# Side-chain changes in a minibinder against RimM

The target is ribosome maturation factor RimM from candidate-phyla bacteria.

Target sequence: MTDMFFKVGKILKPHGLKGNLKVHLYDKDRENQIPEFFFINGEKIFVENFGRIGSNFVIKFKGVDNRTDAEKLKDLYLEVEEKDLVKLKDNQYHSHKIVGSKIISKDGKEIGKVVNIIFLENGDVLEVDIKGKKETILFKKDFFSKIDPDSKILQLKYEEEFYAF

Starting binder sequence: GPRPPTAFEIAYAKLIIIVVNRESPEVENAKSAEELKKALEKALGKDLISKLTDEEMEKLFNTMKYLKELQ

Here is the predicted structure of the unmutated complex.
């Protein structure tokens, strides 16, 4: 039963003294689709307030009212059920649909797999395992001939030298 | 036909590898874009890094800081 909850973010650290927490949200549009609660360590923890404060996205959870309580949540994951996953635009992907995908070379050979996706302001990045070695691929649509989240297949458009393995 | 990656795209991908794999304390401990530039020149070569603009170096610095917070 490992598919009941989906990791959608990570609690980074306390923000201030009143229980607010700096968080990283994995999906780009989550800031506009904050649910009533997240699961943290399997327990529902209700969102009281949220917003961007400078460069930080900050969530206040109900019952987390001081820095000491906030510290207990540092490094924990924010999880949701499937119904609370962010609704996507055509060119966006949920992390759980991409992680575990096979990497297929231009000529159709399986050469590796996706072990993680990192959503960054200046471009998304795949962490991949190519024959036991960790490598990084920019996740740009123009770099792939096939992106099939349902079959978990990513096929490279160009020769491997292009991706600098 | 395909285009080659830009210097920024190459540096960005290699920075991710360096930080995720903990390959360079100098990179992880950089306190400014200028310090990061020097660390990346040592790790990746001056020819590559000299092609980056100051704005691109700021983007790499912000990316490095963000990746550290995720670890």
């Amino acid at each position: 039963m490992t598919d009941m909850f989906f990791k959608v973010g990570k609690i980074l650290k306390p923000h201030g003294l009143k229980g607010n927490l700096k968080v990283h949200l994995y999906d780009k549009d989550r800031e506009n689709q904050i649910p009533e609660f997240f699961f943290i360590n399997g327990e529902k923890i209700f969102v009281e307030n949220f917003g961007r404060i400078g460069s930080n996205f900050v969530i206040k959870f109900k019952g987390v009212d001081n820095r000491t309580d906030a510290e207990k949540l540092k490094d924990l994951y924010l999880e949701v059920e499937e119904k609370d996953l962010v609704k996507l635009k055509d060119n966006q992907y949920h992390s759980h649909k991409i992680v575990g995908s096979k990497i297929i070379s231009k000529d159709g050979k399986e050469i590796g797999k996706v072990v993680n996706i990192i959503f960054l302001e200046n471009g998304d990045v795949l962490e991949v395992d190519i024959k036991g070695k960790k490598e990084t691929i920019l996740f740009k649509k123009d770099f792939f001939s096939k992106i099939d989240p349902d079959s978990k297949i990513l096929q490279l458009k160009y020769e491997e030298e292009f991706y600098a393995f | 036909g395909p285009r080659p990656p830009t210097a920024f795209e190459i540096a960005y991908a290699k920075l991710i590898i360096i930080v995720v794999n903990r390959e360079s304390p100098e990179v992880e401990n950089a306190k400014s874009a200028e310090e990061l530039k020097k660390a990346l020149e040592k790790a990746l070569g001056k020819d590559l890094i000299s092609k980056l603009t100051d704005e691109e170096m700021e983007k790499l610095f912000n990316t490095m800081k963000y990746l550290k917070e995720l670890q």

All structures and binding outcomes here are computed predictions, with no experimental measurements behind them.

## 1. I16→V

When I16→V is modeled in helix 1 of the starting binder, the complex is greatly stabilized. With isoleucine, the binder cannot be placed reliably on the target; with valine, it docks with this side chain against target V125. Both residues are hydrophobic and β-branched, but valine is one carbon smaller, suggesting that space here is tight. This design becomes the template, the running best on which further changes are made.

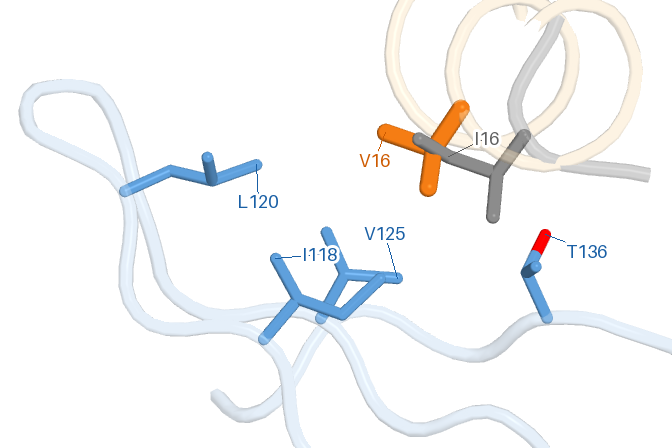
Binder change I16→V, with the old side chain in gray, the new one in orange, and target I118, L120, V125 and T136 in blue. Dashes in these pictures mark polar contacts in a single prediction; a bond that most other predictions lack is treated as absent in the text.

## 2. E9→F

Due to E9→F in helix 1, the predicted interaction is severely undermined. Binder E9 lies against target L138 and F143 and forms a salt bridge with target K140, whereas the phenylalanine variant has no dependable binding orientation. A bulky, uncharged ring probably fits poorly beside this lysine. The template keeps E9.

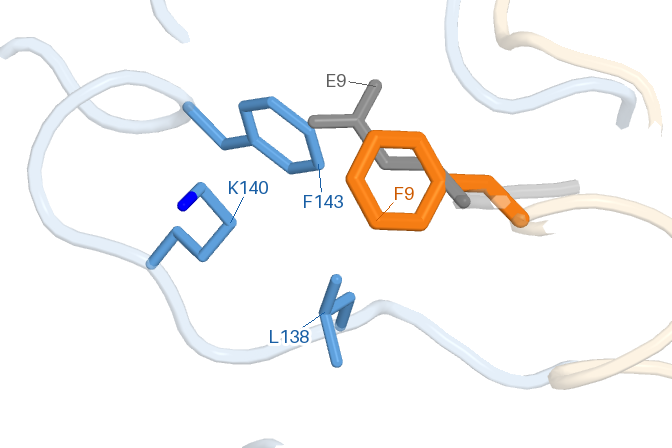
Binder change E9→F with target L138, K140 and F143.

## 3. I17→R

For I17→R in helix 1, the computed result is tighter binding. Binder I17 rests against target E135 and T136; arginine keeps the T136 contact and forms a salt bridge with E135. The binder also shifts, bringing its P4 against target Y158 and its P5 against target F143 and Y158, while its P2 and K59 pull back from target Y158 and N122, respectively. A positive side chain plausibly suits the acidic neighbor, although the shift may contribute too. This design becomes the template.

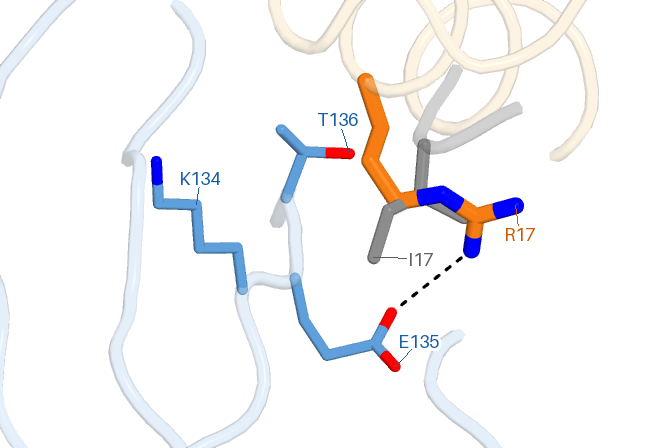
Binder change I17→R with target K134, E135 and T136.

## 4. E69→Q

When E69→Q is modeled in helix 5, the stability of the complex is essentially unaffected. Both residues make a backbone hydrogen bond to target H15, but the neutral amide exchanges a salt bridge with target K18 for a hydrogen bond to target N20. Binder Y66 also meets target N20. These gains and losses may offset each other, and E69 is retained.

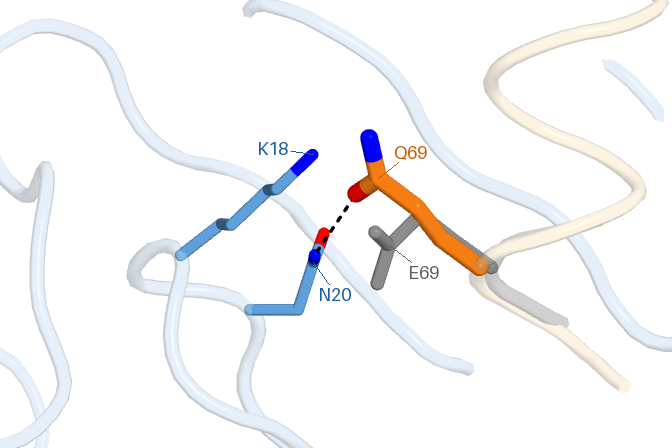
Binder change E69→Q with target K18 and N20.

## 5. I10→N

With I10→N in helix 1, the predicted interaction is about as strong as before. Binder I10 sits against target E161, while the polar asparagine only grazes target A164. Binder P4 and P5 lose their contacts with the target's F143/Y158 patch, and binder Y66 gains one with target N20. Neither the isoleucine nor those proline contacts appear essential. The template keeps I10.

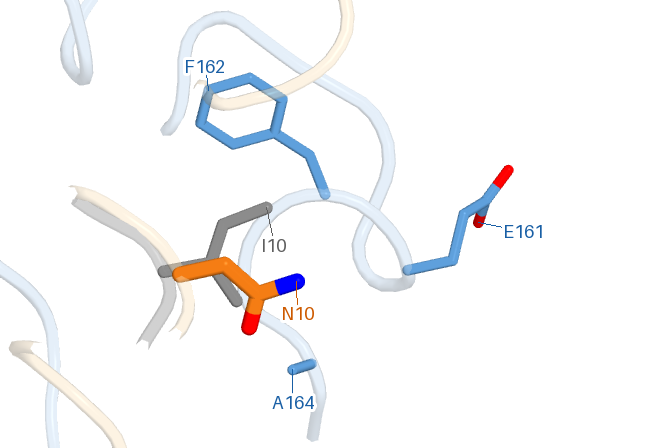
Binder change I10→N with target E161, F162 and A164.

## 6. N21→Q

Computed binding for N21→Q in helix 1 is practically unaltered. Both amides lie against target K134, so the extra methylene finds no new partner. N21 is retained.

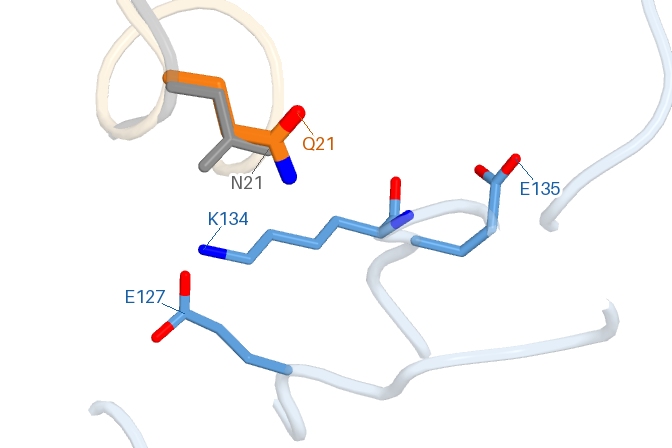
Binder change N21→Q with target E127, K134 and E135.

## 7. I10→V

Modeling I10→V leaves the complex about as stable as the template's. Valine preserves the contact with target E161, although binder N21 loses its contact with target K134. Trimming isoleucine by one carbon, so effective at binder position 16, makes little difference here and is not carried forward.

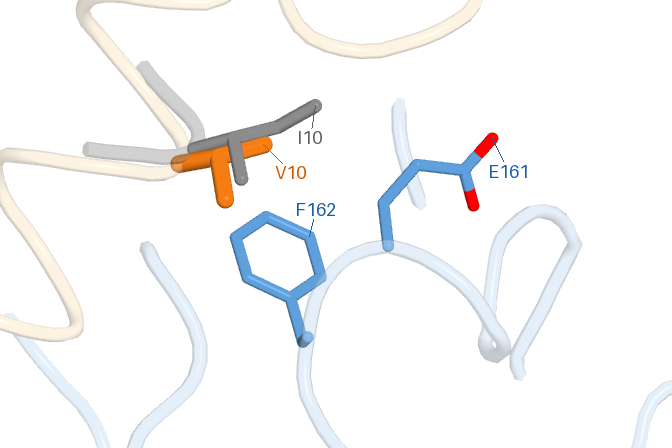
Binder change I10→V with target E161 and F162.

## 8. K59→Q

The predicted interaction is largely undisturbed by K59→Q in helix 5. Lysine and glutamine both merely brush target N122, which may explain why the charge is dispensable. Elsewhere, binder Y66 reaches target N20 and binder N21 parts from target K134. The template keeps K59.

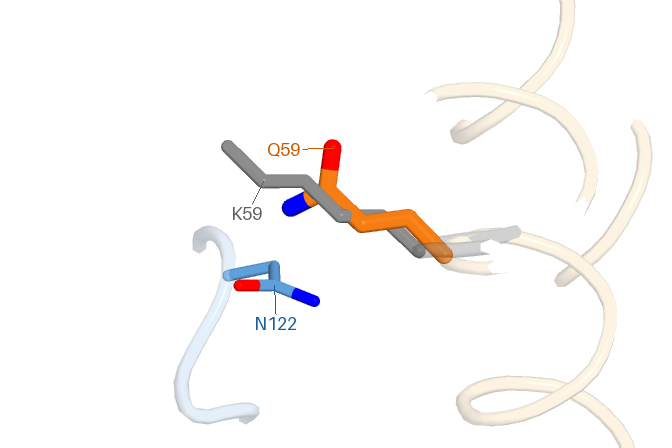
Binder change K59→Q with target N122.

## 9. N21→R

For N21→R, computed binding is nearly unchanged. Like asparagine, arginine lies along target K134, despite sharing that lysine's charge. Binder R3 gains a backbone hydrogen bond to target Y158 and binder K14 meets target A164, while binder A13 loses contact with target F162. The rearrangement brings no net advantage, and N21 stays.

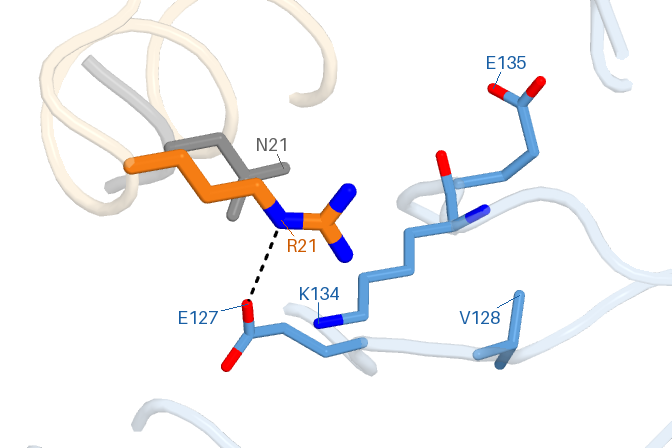
Binder change N21→R with target E127, V128, K134 and E135.

## 10. R3→S

When R3→S is modeled in the binder's N-terminal loop, the complex is about equally stable. Arginine contacts target D142 and F143 and forms a salt bridge with D142, but also sits near the positive charge of target K140. Serine only skims target Y158, and binder K59 closes on target N122. Losing an attraction and a repulsion together may roughly balance out. R3 is retained.

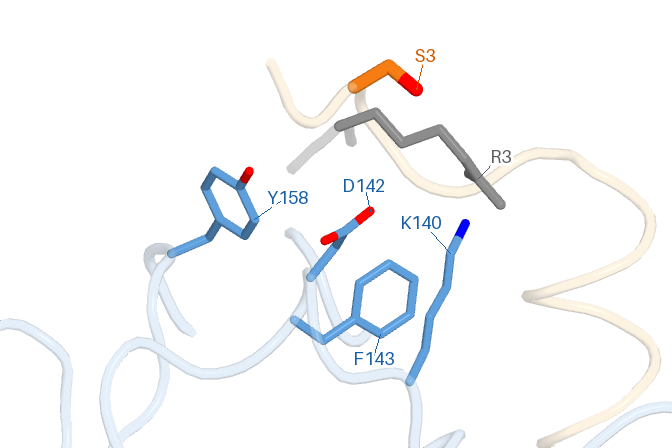
Binder change R3→S with target K140, D142, F143 and Y158.

## 11. E9→D

With E9→D, the predicted interaction holds at about the same strength. The shorter acid still meets target L138 and F143 but no longer forms the salt bridge with target K140. Loss of that bridge alone is therefore unlikely to explain the phenylalanine result; excess bulk or removal of the negative charge is more plausible. The template keeps E9.

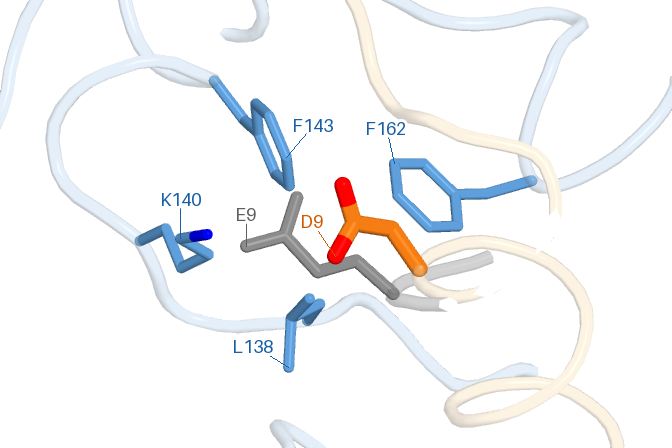
Binder change E9→D with target L138, K140, F143 and F162.

## 12. K59→R

Computed binding is essentially unaltered for K59→R. Arginine, like lysine, makes only glancing contact with target N122. As with glutamine here, binder Y66 gains target N20 and binder N21 loses target K134. Position 59 appears peripheral, and the lysine stays.

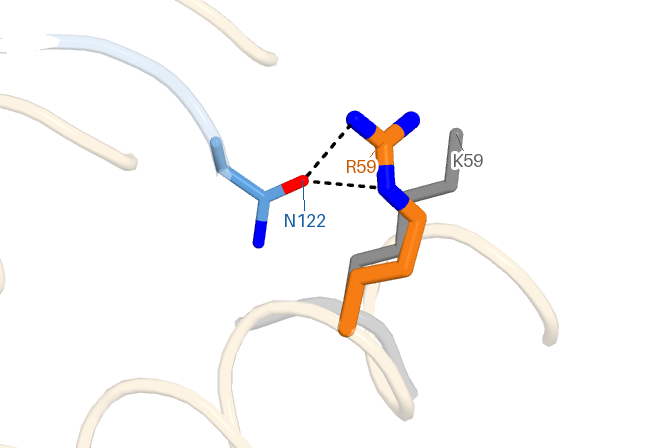
Binder change K59→R with target N122.

## 13. K14→R

When K14→R is modeled in helix 1, the stability of the complex hardly moves. Lysine lightly brushes target T136 and F162, whereas the longer arginine settles against target A164. Any benefit may be offset by the contacts lost between binder P4 and target Y158 and between binder A13 and target F162. K14 is retained.

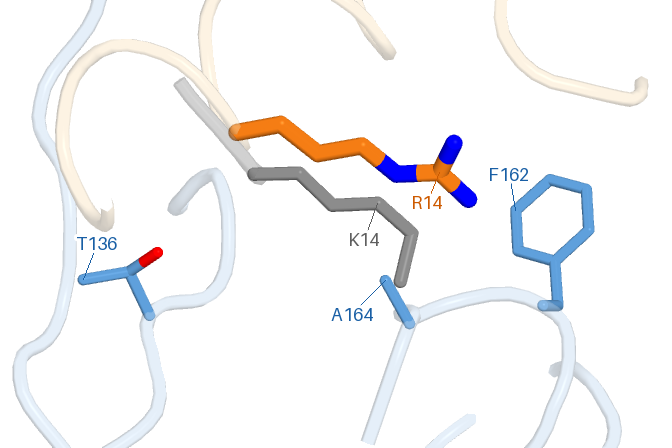
Binder change K14→R with target T136, F162 and A164.

## 14. A13→V

Due to A13→V in helix 1, the predicted interaction is reinforced. Alanine makes a backbone hydrogen bond to target T136 and touches target F162. Valine keeps the hydrogen bond and nestles instead against T136 and I137 on the target strand, where its two extra methyl groups probably fill space that alanine leaves open. Binder F8 and K59 also engage target N122, while binder P4 and P5 release target Y158. This design becomes the template.

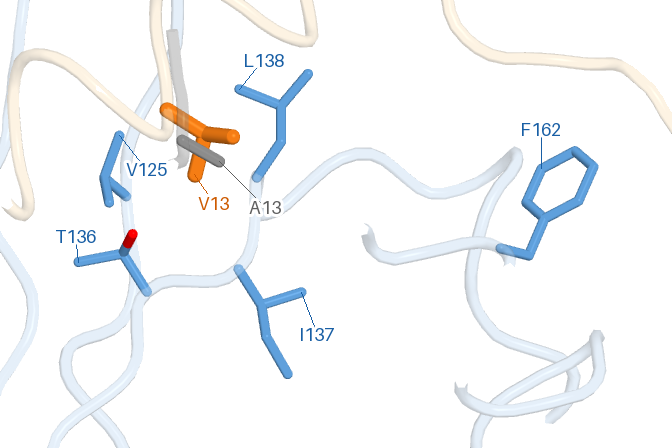
Binder change A13→V with target V125, T136, I137, L138 and F162.

## 15. R3→K

For R3→K, computed binding is much the same. In this template, binder R3 forms a salt bridge with target D142 and a backbone hydrogen bond to target Y158, and remains close to the like-charged target K140. Lysine gives up all of these and only grazes target Y158 and F162. As with serine, the arginine's contacts seem to carry little net weight. The template keeps R3.

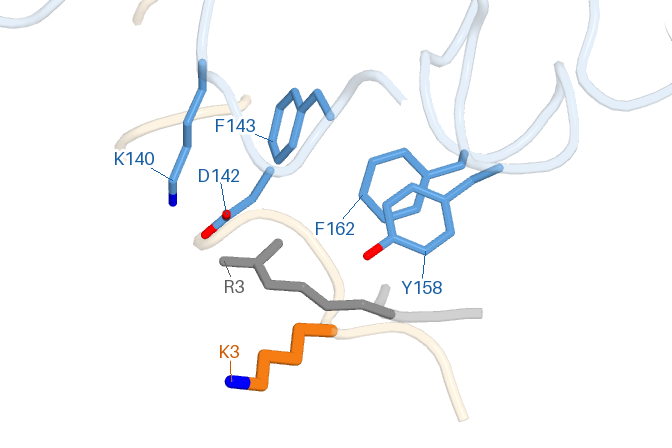
Binder change R3→K with target K140, D142, F143, Y158 and F162.

## 16. Y66→Q

Modeling Y66→Q in helix 5 leaves the stability of the complex largely unaffected. The tyrosine lies across target S55 and L120; glutamine keeps the L120 contact and hydrogen-bonds to the backbone of target E121. Target N122 gains a hydrogen bond with binder T63 and loses its contact with binder F8. The polar contacts may compensate for the missing ring, but the change is not carried forward.

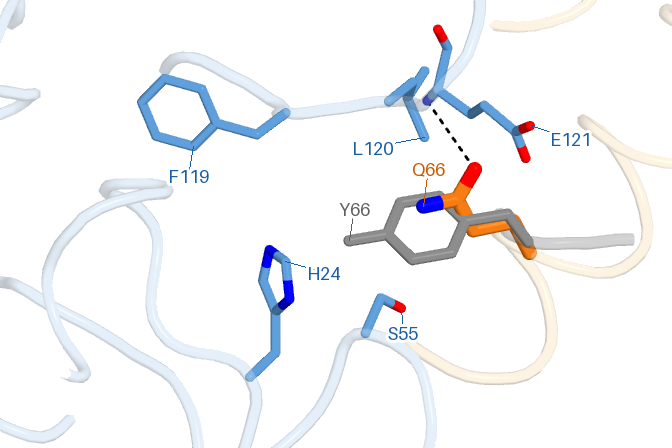
Binder change Y66→Q with target H24, S55, F119, L120 and E121.

## 17. Y66→N

The predicted interaction is essentially undisturbed by Y66→N. The short amide loses tyrosine's contact with target L120 and scarcely reaches target S55. Since no new hydrogen bond appears, the simpler reading of both amide variants is that this position contributes little. Y66 is retained.

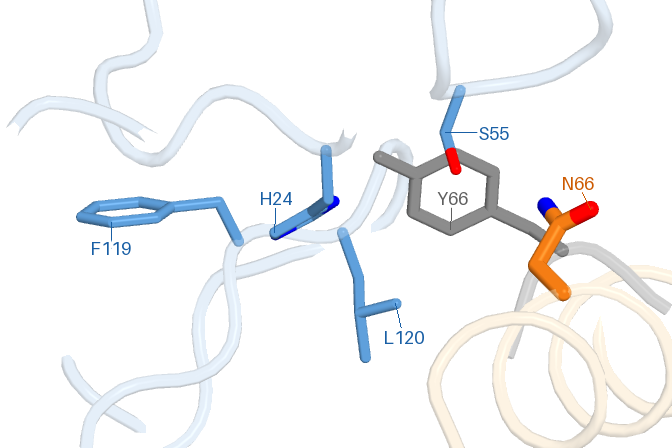
Binder change Y66→N with target H24, S55, F119 and L120.

## Final design and target preferences

Design 14 is the best overall. It carries I16→V, I17→R and A13→V, and is predicted to bind far better than the starting sequence, with a confidently modeled interface.

Final binder sequence: GPRPPTAFEIAYVKLVRIVVNRESPEVENAKSAEELKKALEKALGKDLISKLTDEEMEKLFNTMKYLKELQ

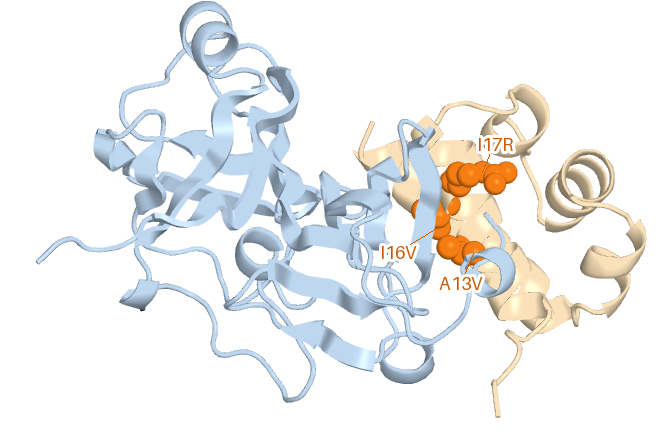
The whole final complex, with the target in pale blue, the binder in pale orange, and side chains that differ from the start as orange spheres.

The predictions favor a binder whose first helix fits closely against the target strands bearing V125 and K134 through L138. Valine is preferred to isoleucine at binder position 16, facing target V125, and to alanine at position 13, facing target T136 and I137, so matching hydrophobic size to the site seems to matter more than adding bulk. Arginine is preferred to isoleucine at binder position 17. It retains contact with target T136 in the final complex but not its salt bridge with target E135, so that bridge may not be the whole reason.

Binder position 9, beside target L138 and K140, accepts either acidic residue. Binder Y12 contacts target L120, N122, G123, V125 and L138 and hydrogen-bonds to the G123 backbone; it looks central, although no design tests it. Binder positions 3, 10, 14, 21, 59, 66 and 69 tolerate the changes tried without clear gain, even where a salt bridge is lost. What the predictions most disfavor is phenylalanine at binder position 9 and isoleucine at position 16, where a compact valine suits the target far better.